The surface that this binder covered on stringent starvation protein A, from Alcaligenaceae, was made of a helix near the start of the target chain, a loop running into a strand, and neighbouring helices. The binder was a 64-residue minibinder with three helices. Every structure and every verdict on binding here came from computation, with no experimental measurement behind it.

Target sequence: MCNIFAHSFRKHLGVIMILYTNRQYSSPYALSVYATLLEKGLPFELRTIDLTAGEHTEASYSQLSLTSRVPTLTIDDFSLSESSAIIEYLEERYAPPDFASVFPHNPRHRARARQLQAWVRSDLGALREERQTTVIYGQKNLQPLSPEGQKAAHKLLAAADTLIDEEGGHLFGTWSIADVDFSVMLNRLCANGDPVPHKVQRYVERQSARPCVESWWAFARQQS

Starting binder sequence: MTLEEQVEEQMEKVLDSDPSTLKENADELAKAVIEFAMEELGMTKEQAQSYAANVVHIVKMNRR

The predicted pose of the binder on its target:
Amino acid sequence: MCNIFAHSFRKHLGVIMILYTNRQYSSPYALSVYATLLEKGLPFELRTIDLTAGEHTEASYSQLSLTSRVPTLTIDDFSLSESSAIIEYLEERYAPPDFASVFPHNPRHRARARQLQAWVRSDLGALREERQTTVIYGQKNLQPLSPEGQKAAHKLLAAADTLIDEEGGHLFGTWSIADVDFSVMLNRLCANGDPVPHKVQRYVERQSARPCVESWWAFARQQS
Amino acid sequence: MTLEEQVEEQMEKVLDSDPSTLKENADELAKAVIEFAMEELGMTKEQAQSYAANVVHIVKMNRR
């Protein structure tokens, strides 16, 4: 049995990678990059930017982050923002056999994973606004969803009904980064106590327990 | 032994840890990584601590 982890670890121990996130650790897209780095066994420093203080608009940050947003990943003198672009770069640069893939092997499943990633980043605005990820580790939002929020939640839950089997397993049989992105979007409802089908609750609980996800929320609770 | 080699040695101990030895071995790995990060990568202590926490977590995720 080849010891791929130990070999890859030795090759990257000296590479300086810095992942930038917001001080509140509330960015699900920073979490997505964090999970990717952990699953690939890539050493990195996690660093915070105070968005409420406007640090993301200061020259020092805007020079390293083309979009002036979190997440931004730097690898030595190279920097890249936008979580989906970062994850695709990491997948290409740190590929099997030396590094674990975070996407499904099957081409149709890979397409679906990318579809889900793009979807949760571009749609469901009312839900994202009314159930911010801070409900996952902080205070629940006791206000009922607005009509727009309800419509977004229904749309999300309809997709979940299609994609999640009755056992609440990984979307494509094996774990992929789409399980992080999709489960976190659903967890905005689950963690807030909004009604969801039992299989959705089980799916979210299982994905949240994965070490690369669990450690993020545990760390966020300690820092907040 | 180089600092990098010390990290690799401590990594192997964590990879082979059982529940009773894991905490001590993880603490030793963290110390080795902090020294490596400060001396070889030019990190401040705070930066090295963050780096080491993630390295230790990665190695723990890969325990045999």

At the start, the binder's first helix lay against the target's Phe5, Ala6, Phe9, Arg10 and Leu13, and its second reached Leu13, Gly14 and Ile16. Its third ran across the target's Leu38 and the stretch from Gly41 to Leu46, and also met Pro211 and Ser215. Each candidate was compared with its parent, the best design up to that point.

## Candidate 1: Y51N

With Y51N, the binder was predicted to bind far worse. Tyr51, in its third helix, had rested on the target's Pro43 and Phe44 and hydrogen-bonded to the backbone of Leu13. The asparagine version could not be placed on the target with confidence. Probably this short, polar side chain offered too little cover for two nonpolar residues.

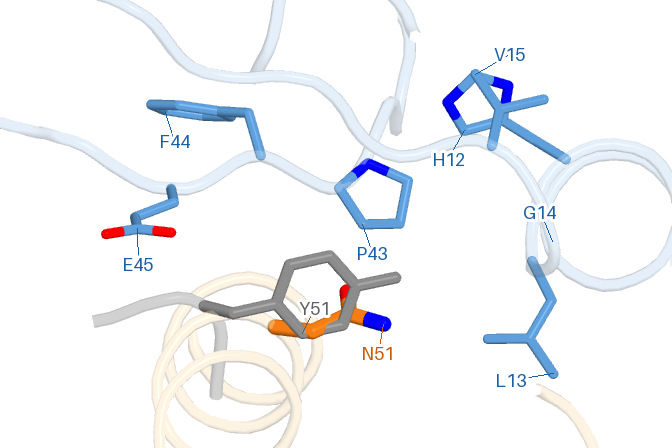
Y51N beside the target's Leu13, Pro43 and Phe44, with the old side chain in gray, the new one in orange and target residues in blue. Here and below, any dashes link polar atoms that lie close in one sampled model; some don't hold up in repeat predictions, and the text doesn't count them.

## Candidate 2: Y51L

The predicted effect of Y51L was positive. Leucine kept the packing on the target's Pro43 and Phe44 while giving up the hydrogen bond to Leu13, which suggested that nonpolar cover mattered more than that bond. Elsewhere, the binder's Gln47 reached the target's Arg47, and its Phe36 left Gly14. This candidate became the parent.

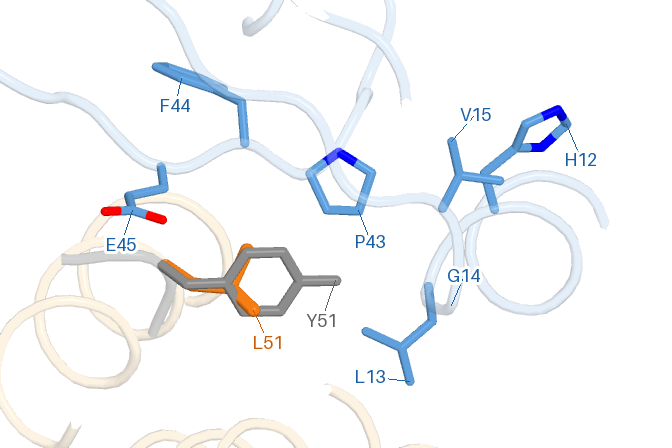
Y51L with the target's Leu13, Pro43 and Phe44.

## Candidate 3: M61R

M61R had a strongly negative predicted effect. Met61, late in the third helix, had lain against the target's Leu38 and Pro211. Arginine traded those contacts for a salt bridge with Glu39, but also came close to the like charge of Arg210, and the binder's His57 lost its hydrogen bond to the Pro211 backbone. The ion pair apparently could not pay for the lost packing and the repulsion, so methionine stayed.

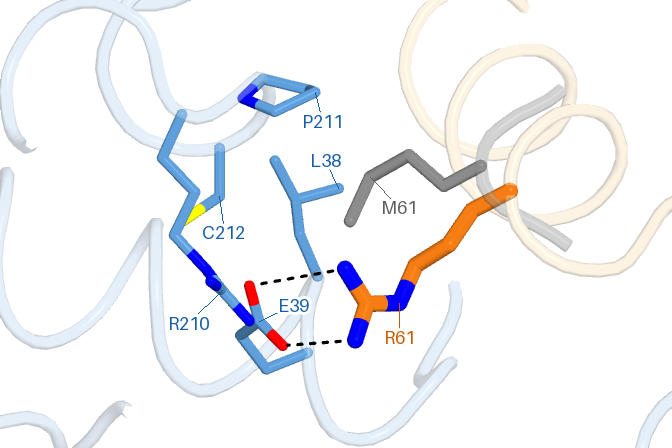
M61R among the target's Leu38, Glu39, Arg210 and Pro211.

## Candidate 4: L41A

The L41A candidate was predicted to bind worse and was set aside. Leu41, in the binder's second helix, had covered the target's Gly14 and Ile16, whereas alanine only grazed Ile16. The binder's Met43 moved in against Ile16, seemingly without making up for the missing bulk.

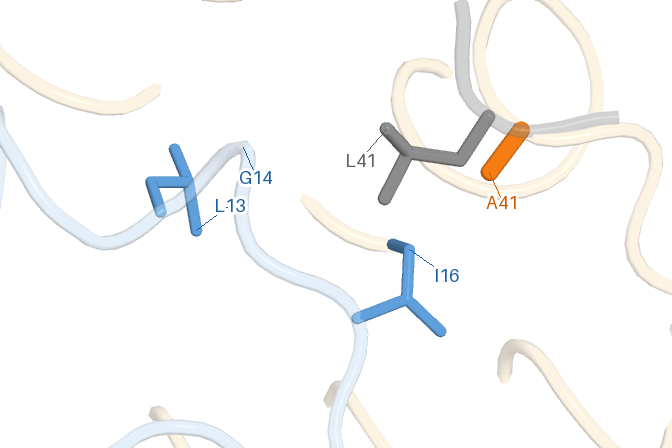
L41A facing the target's Leu13, Gly14 and Ile16.

## Candidate 5: E8P/F36Q/Q47L/L51P

Together, E8P/F36Q/Q47L/L51P were predicted to make binding far worse. In the parent, these positions had touched the target's Arg10, Leu13, Glu45 and Arg47, and Pro43 and Phe44, respectively. No dependable bound arrangement emerged for the candidate. Two prolines inside helices were plausible culprits, since proline lacks the backbone hydrogen-bond donor that a helix uses, but no single substitution could be blamed.

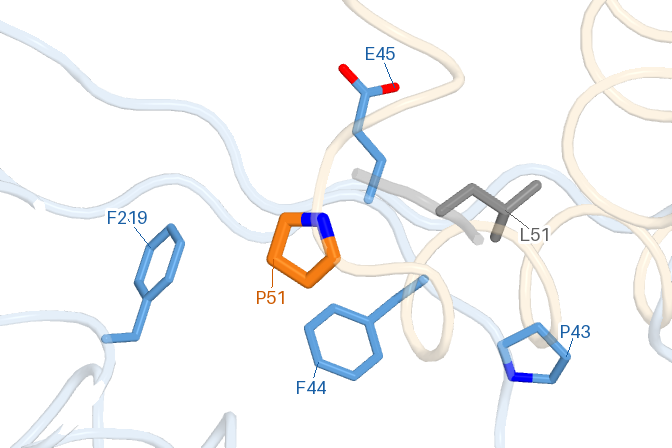
L51P, laid onto the parent's pose, near the target's Pro43, Phe44 and Glu45.

## Candidate 6: A53R

A53R was predicted to bind better and was carried forward. Ala53, in the third helix, had made no lasting contact, while arginine reached the target's Phe219. Its long side chain can lie against an aromatic ring, which probably widened the interface. The binder's Ser50 and Met61 also gained contacts with Glu45 and Glu39, although its His57 let go of Pro211 and its Val55 of Pro43.

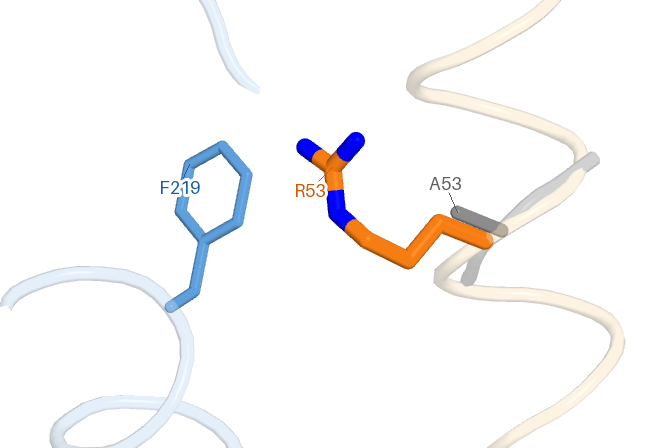
A53R next to the target's Phe219.

## Candidate 7: H57I

For H57I, the predicted effect was negative, and large. His57, in the third helix, had been leaning on the target's Ser215; with isoleucine there, the model found no convincing placement for the binder. Losing that contact did little to explain so steep a fall. The parent was unchanged.

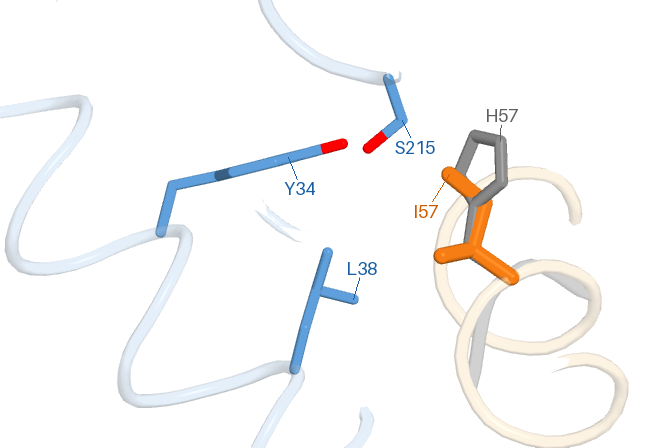
H57I, laid onto the parent's pose, with the target's Tyr34, Leu38 and Ser215.

## Candidate 8: E4K/F36Y/H57I/R63P

The combination E4K/F36Y/H57I/R63P was predicted to bind better, and all four substitutions passed into the new parent. Glu4, in the first helix, had only brushed the target's Arg10 and Leu13; lysine hydrogen-bonded to the Arg10 backbone and lay along Leu13. Tyr36 stayed on Leu13 as phenylalanine had, and Ile57 sat against Leu38 instead of Ser215. Position 63, in the binder's tail, made no regular contact before or after.

No one substitution could take the credit. Since H57I alone had been strongly unfavorable, its effect evidently depended on the rest of the sequence.

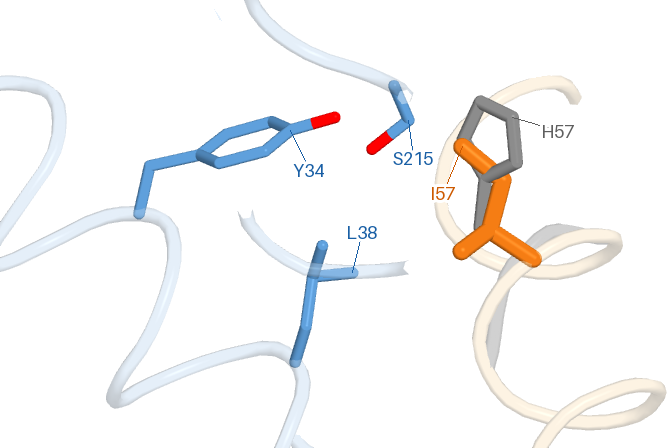
H57I in candidate 8, with the target's Tyr34, Leu38 and Ser215.

## Candidate 9: N54F

N54F was predicted to bind much worse and was dropped. Asn54, midway along the third helix, had both touched the target's Phe44 and hydrogen-bonded to its backbone. With phenylalanine, the binder's position became uncertain. A ring cannot make that bond, and it may also have been too large for the space.

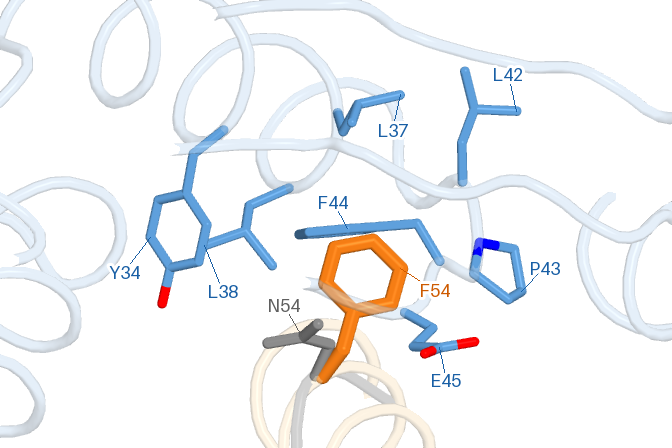
N54F, laid onto the parent's pose, near the target's Leu38, Pro43 and Phe44.

## Candidate 10: M11A/R53I/I58V/N62R

A large negative effect was predicted for M11A/R53I/I58V/N62R. Shrinking Met11 kept the target's Phe9 but lost Ala6, Ile53 no longer reached Phe219, and Val58 held Phe5, Leu38 and Gly41 but lost Leu42. Arg62 retained Phe5 and added hydrogen bonds to the backbone of Leu38 and Glu39. The lost packing probably outweighed those bonds, though the individual effects could not be separated. None of the four was kept.

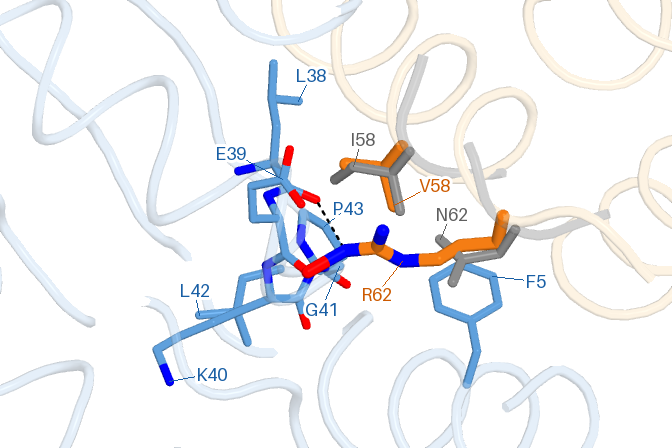
I58V and N62R with the target's Phe5, Leu38, Glu39, Gly41 and Leu42.

## Candidate 11: S50T

With S50T, predicted binding was far worse. Ser50, in the third helix, had sat against the target's Glu45 and hydrogen-bonded to the Leu46 backbone. Threonine also carries a hydroxyl, yet it gave no reliable model of the complex. Its extra methyl group may have crowded the strand or strained the helix, and serine remained.

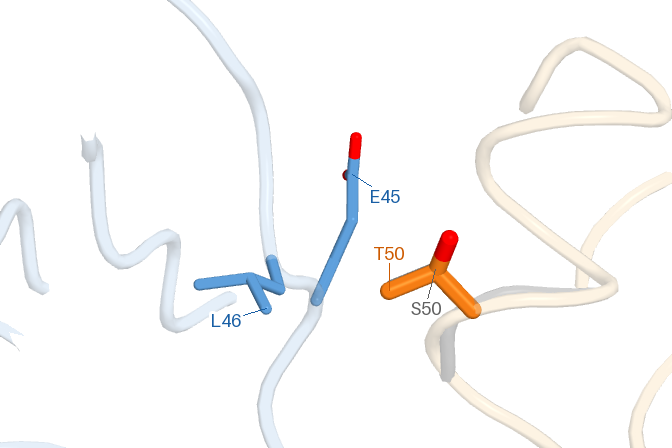
S50T, laid onto the parent's pose, beside the target's Glu45 and Leu46.

## Candidate 12: Y36Q

Y36Q had a negative predicted effect and was not adopted. Tyr36, in the second helix, had covered the target's Leu13, while glutamine found no steady partner. The binder's Lys4 also lost Arg10 and Leu13, and its Val7 lost Phe9. An aromatic ring here, whether phenylalanine or tyrosine, seemed to help seat the first helix as well.

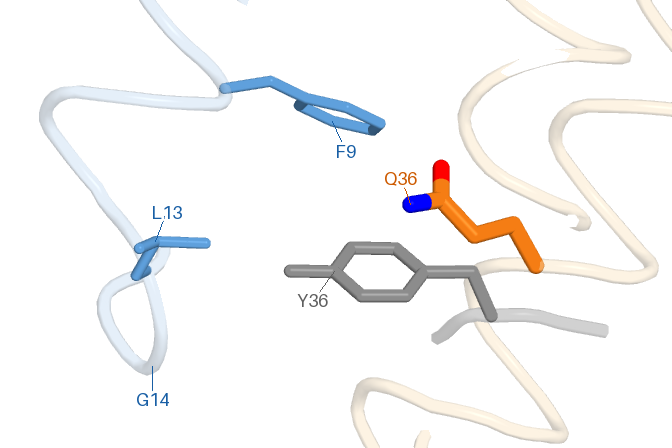
Y36Q near the target's Phe9, Leu13 and Gly14.

## Candidate 13: M11G

The binder carrying M11G was predicted to bind far worse. Met11 had spanned the target's Ala6 and Phe9 from the first helix, and without it no trustworthy pose was found. Glycine removes the side chain and also loosens a helix, so either could have contributed. Methionine was retained.

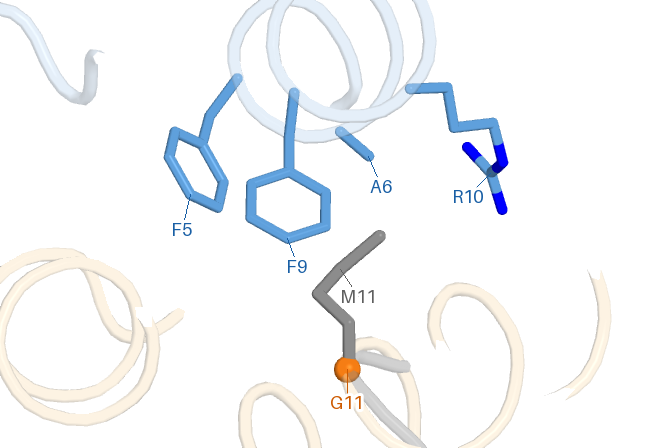
M11G, laid onto the parent's pose, facing the target's Phe5, Ala6, Phe9 and Arg10.

## Candidate 14: L51R

L51R was predicted to bind about as well as the parent. Like leucine, arginine lay on the target's Pro43 and Phe44, and it added a salt bridge with Glu45 and hydrogen bonds to the backbone of Leu13 and Val15. The binder's Gln47, meanwhile, lost Glu45. Arginine's long stem probably supplied the cover that asparagine lacked, while the cost of pulling its charge out of water may have cancelled the new bonds. Leucine stayed.

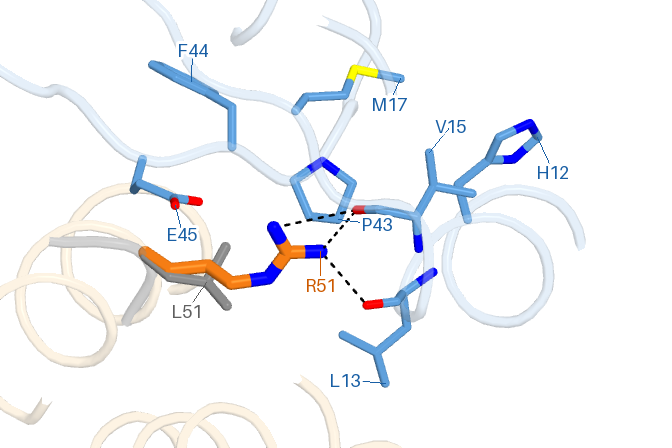
L51R with the target's Leu13, Val15, Pro43, Phe44 and Glu45.

## Candidate 15: M43N/S50Y/I57M/I58L

The predicted effect of M43N/S50Y/I57M/I58L was strongly negative. The binder's Met43, in a loop, had only skimmed the target's Ile16 and Glu45, but Ser50 had bonded to the strand, Ile57 had touched Leu38, and Ile58 had nestled among Phe5, Leu38, Gly41 and Leu42. The candidate's placement was too uncertain to read new contacts. A bulky tyrosine at position 50 was a reasonable suspect, given the threonine result, but it was not tested alone. The parent stood.

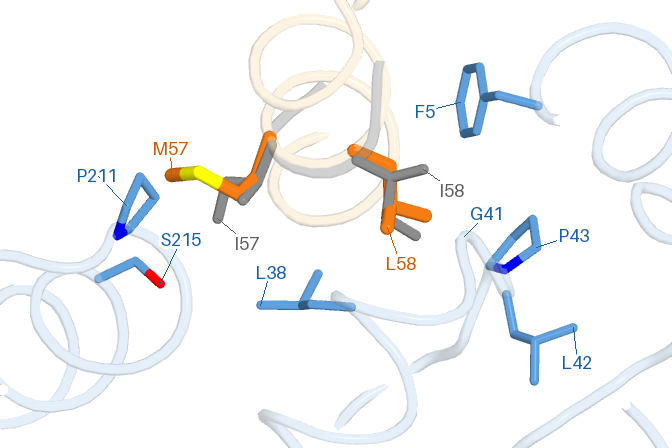
I58L and I57M with the target's Phe5, Leu38, Gly41, Leu42 and Ser215.

## Candidate 16: K4F

K4F was predicted to bind worse. Phenylalanine touched the target's Arg10 and Leu13 but could not reproduce lysine's hydrogen bond to the Arg10 backbone. Farther along the first helix, the binder's Leu15 lost Phe5. Added nonpolar bulk apparently did not replace that polar link, and lysine was kept.

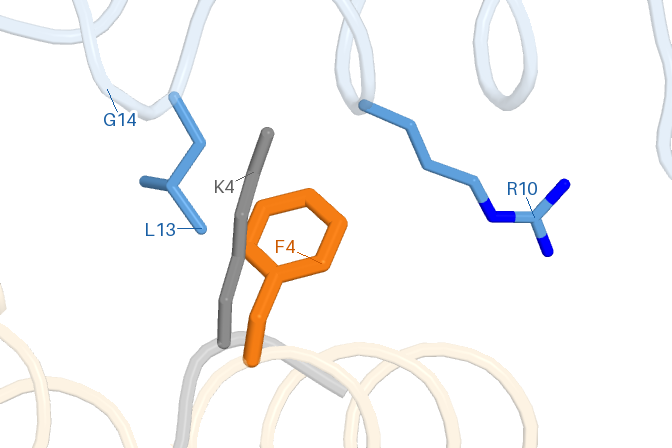
K4F beside the target's Arg10, Leu13 and Gly14.

## The resulting design

The best design overall was candidate 8, which differed from the start by E4K/F36Y/Y51L/A53R/H57I/R63P. It was predicted to bind far better than the starting binder, with a confidently modelled interface.

Final binder sequence: MTLKEQVEEQMEKVLDSDPSTLKENADELAKAVIEYAMEELGMTKEQAQSLARNVVIIVKMNPR

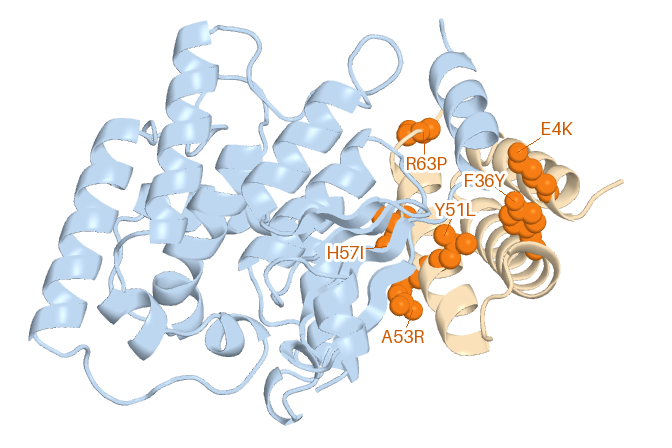
The whole final complex, with the target in pale blue, the binder in pale orange and the side chains that differ from the start as orange spheres.

## What this target wanted

The predictions favored broad nonpolar cover. That meant the binder's Met11 on the target's Ala6 and Phe9, an aromatic residue at position 36 on Leu13, Leu41 in preference to alanine, and Met61 on Leu38 and Pro211. Position 51 needed enough hydrocarbon to cover Pro43 and Phe44, with leucine and arginine doing about equally well. Ile58 sat among the target's Phe5, Leu38, Gly41 and Leu42, though it was never varied alone.

Along the target's strand, the predictions favored small polar side chains that bonded to backbone: the binder's Ser50 to Leu46 and its Asn54 to Phe44. At the edges they favored long ones, with Arg53 reaching the target's Phe219 and Lys4 bonding to the Arg10 backbone. Isoleucine at position 57 was acceptable only alongside other substitutions.

The predictions argued against enlarging positions 50 and 54, stripping away nonpolar side chains, placing a positive charge near the target's Arg210 and, less certainly, putting proline inside a helix. Extra salt bridges and hydrogen bonds did not by themselves improve predicted binding.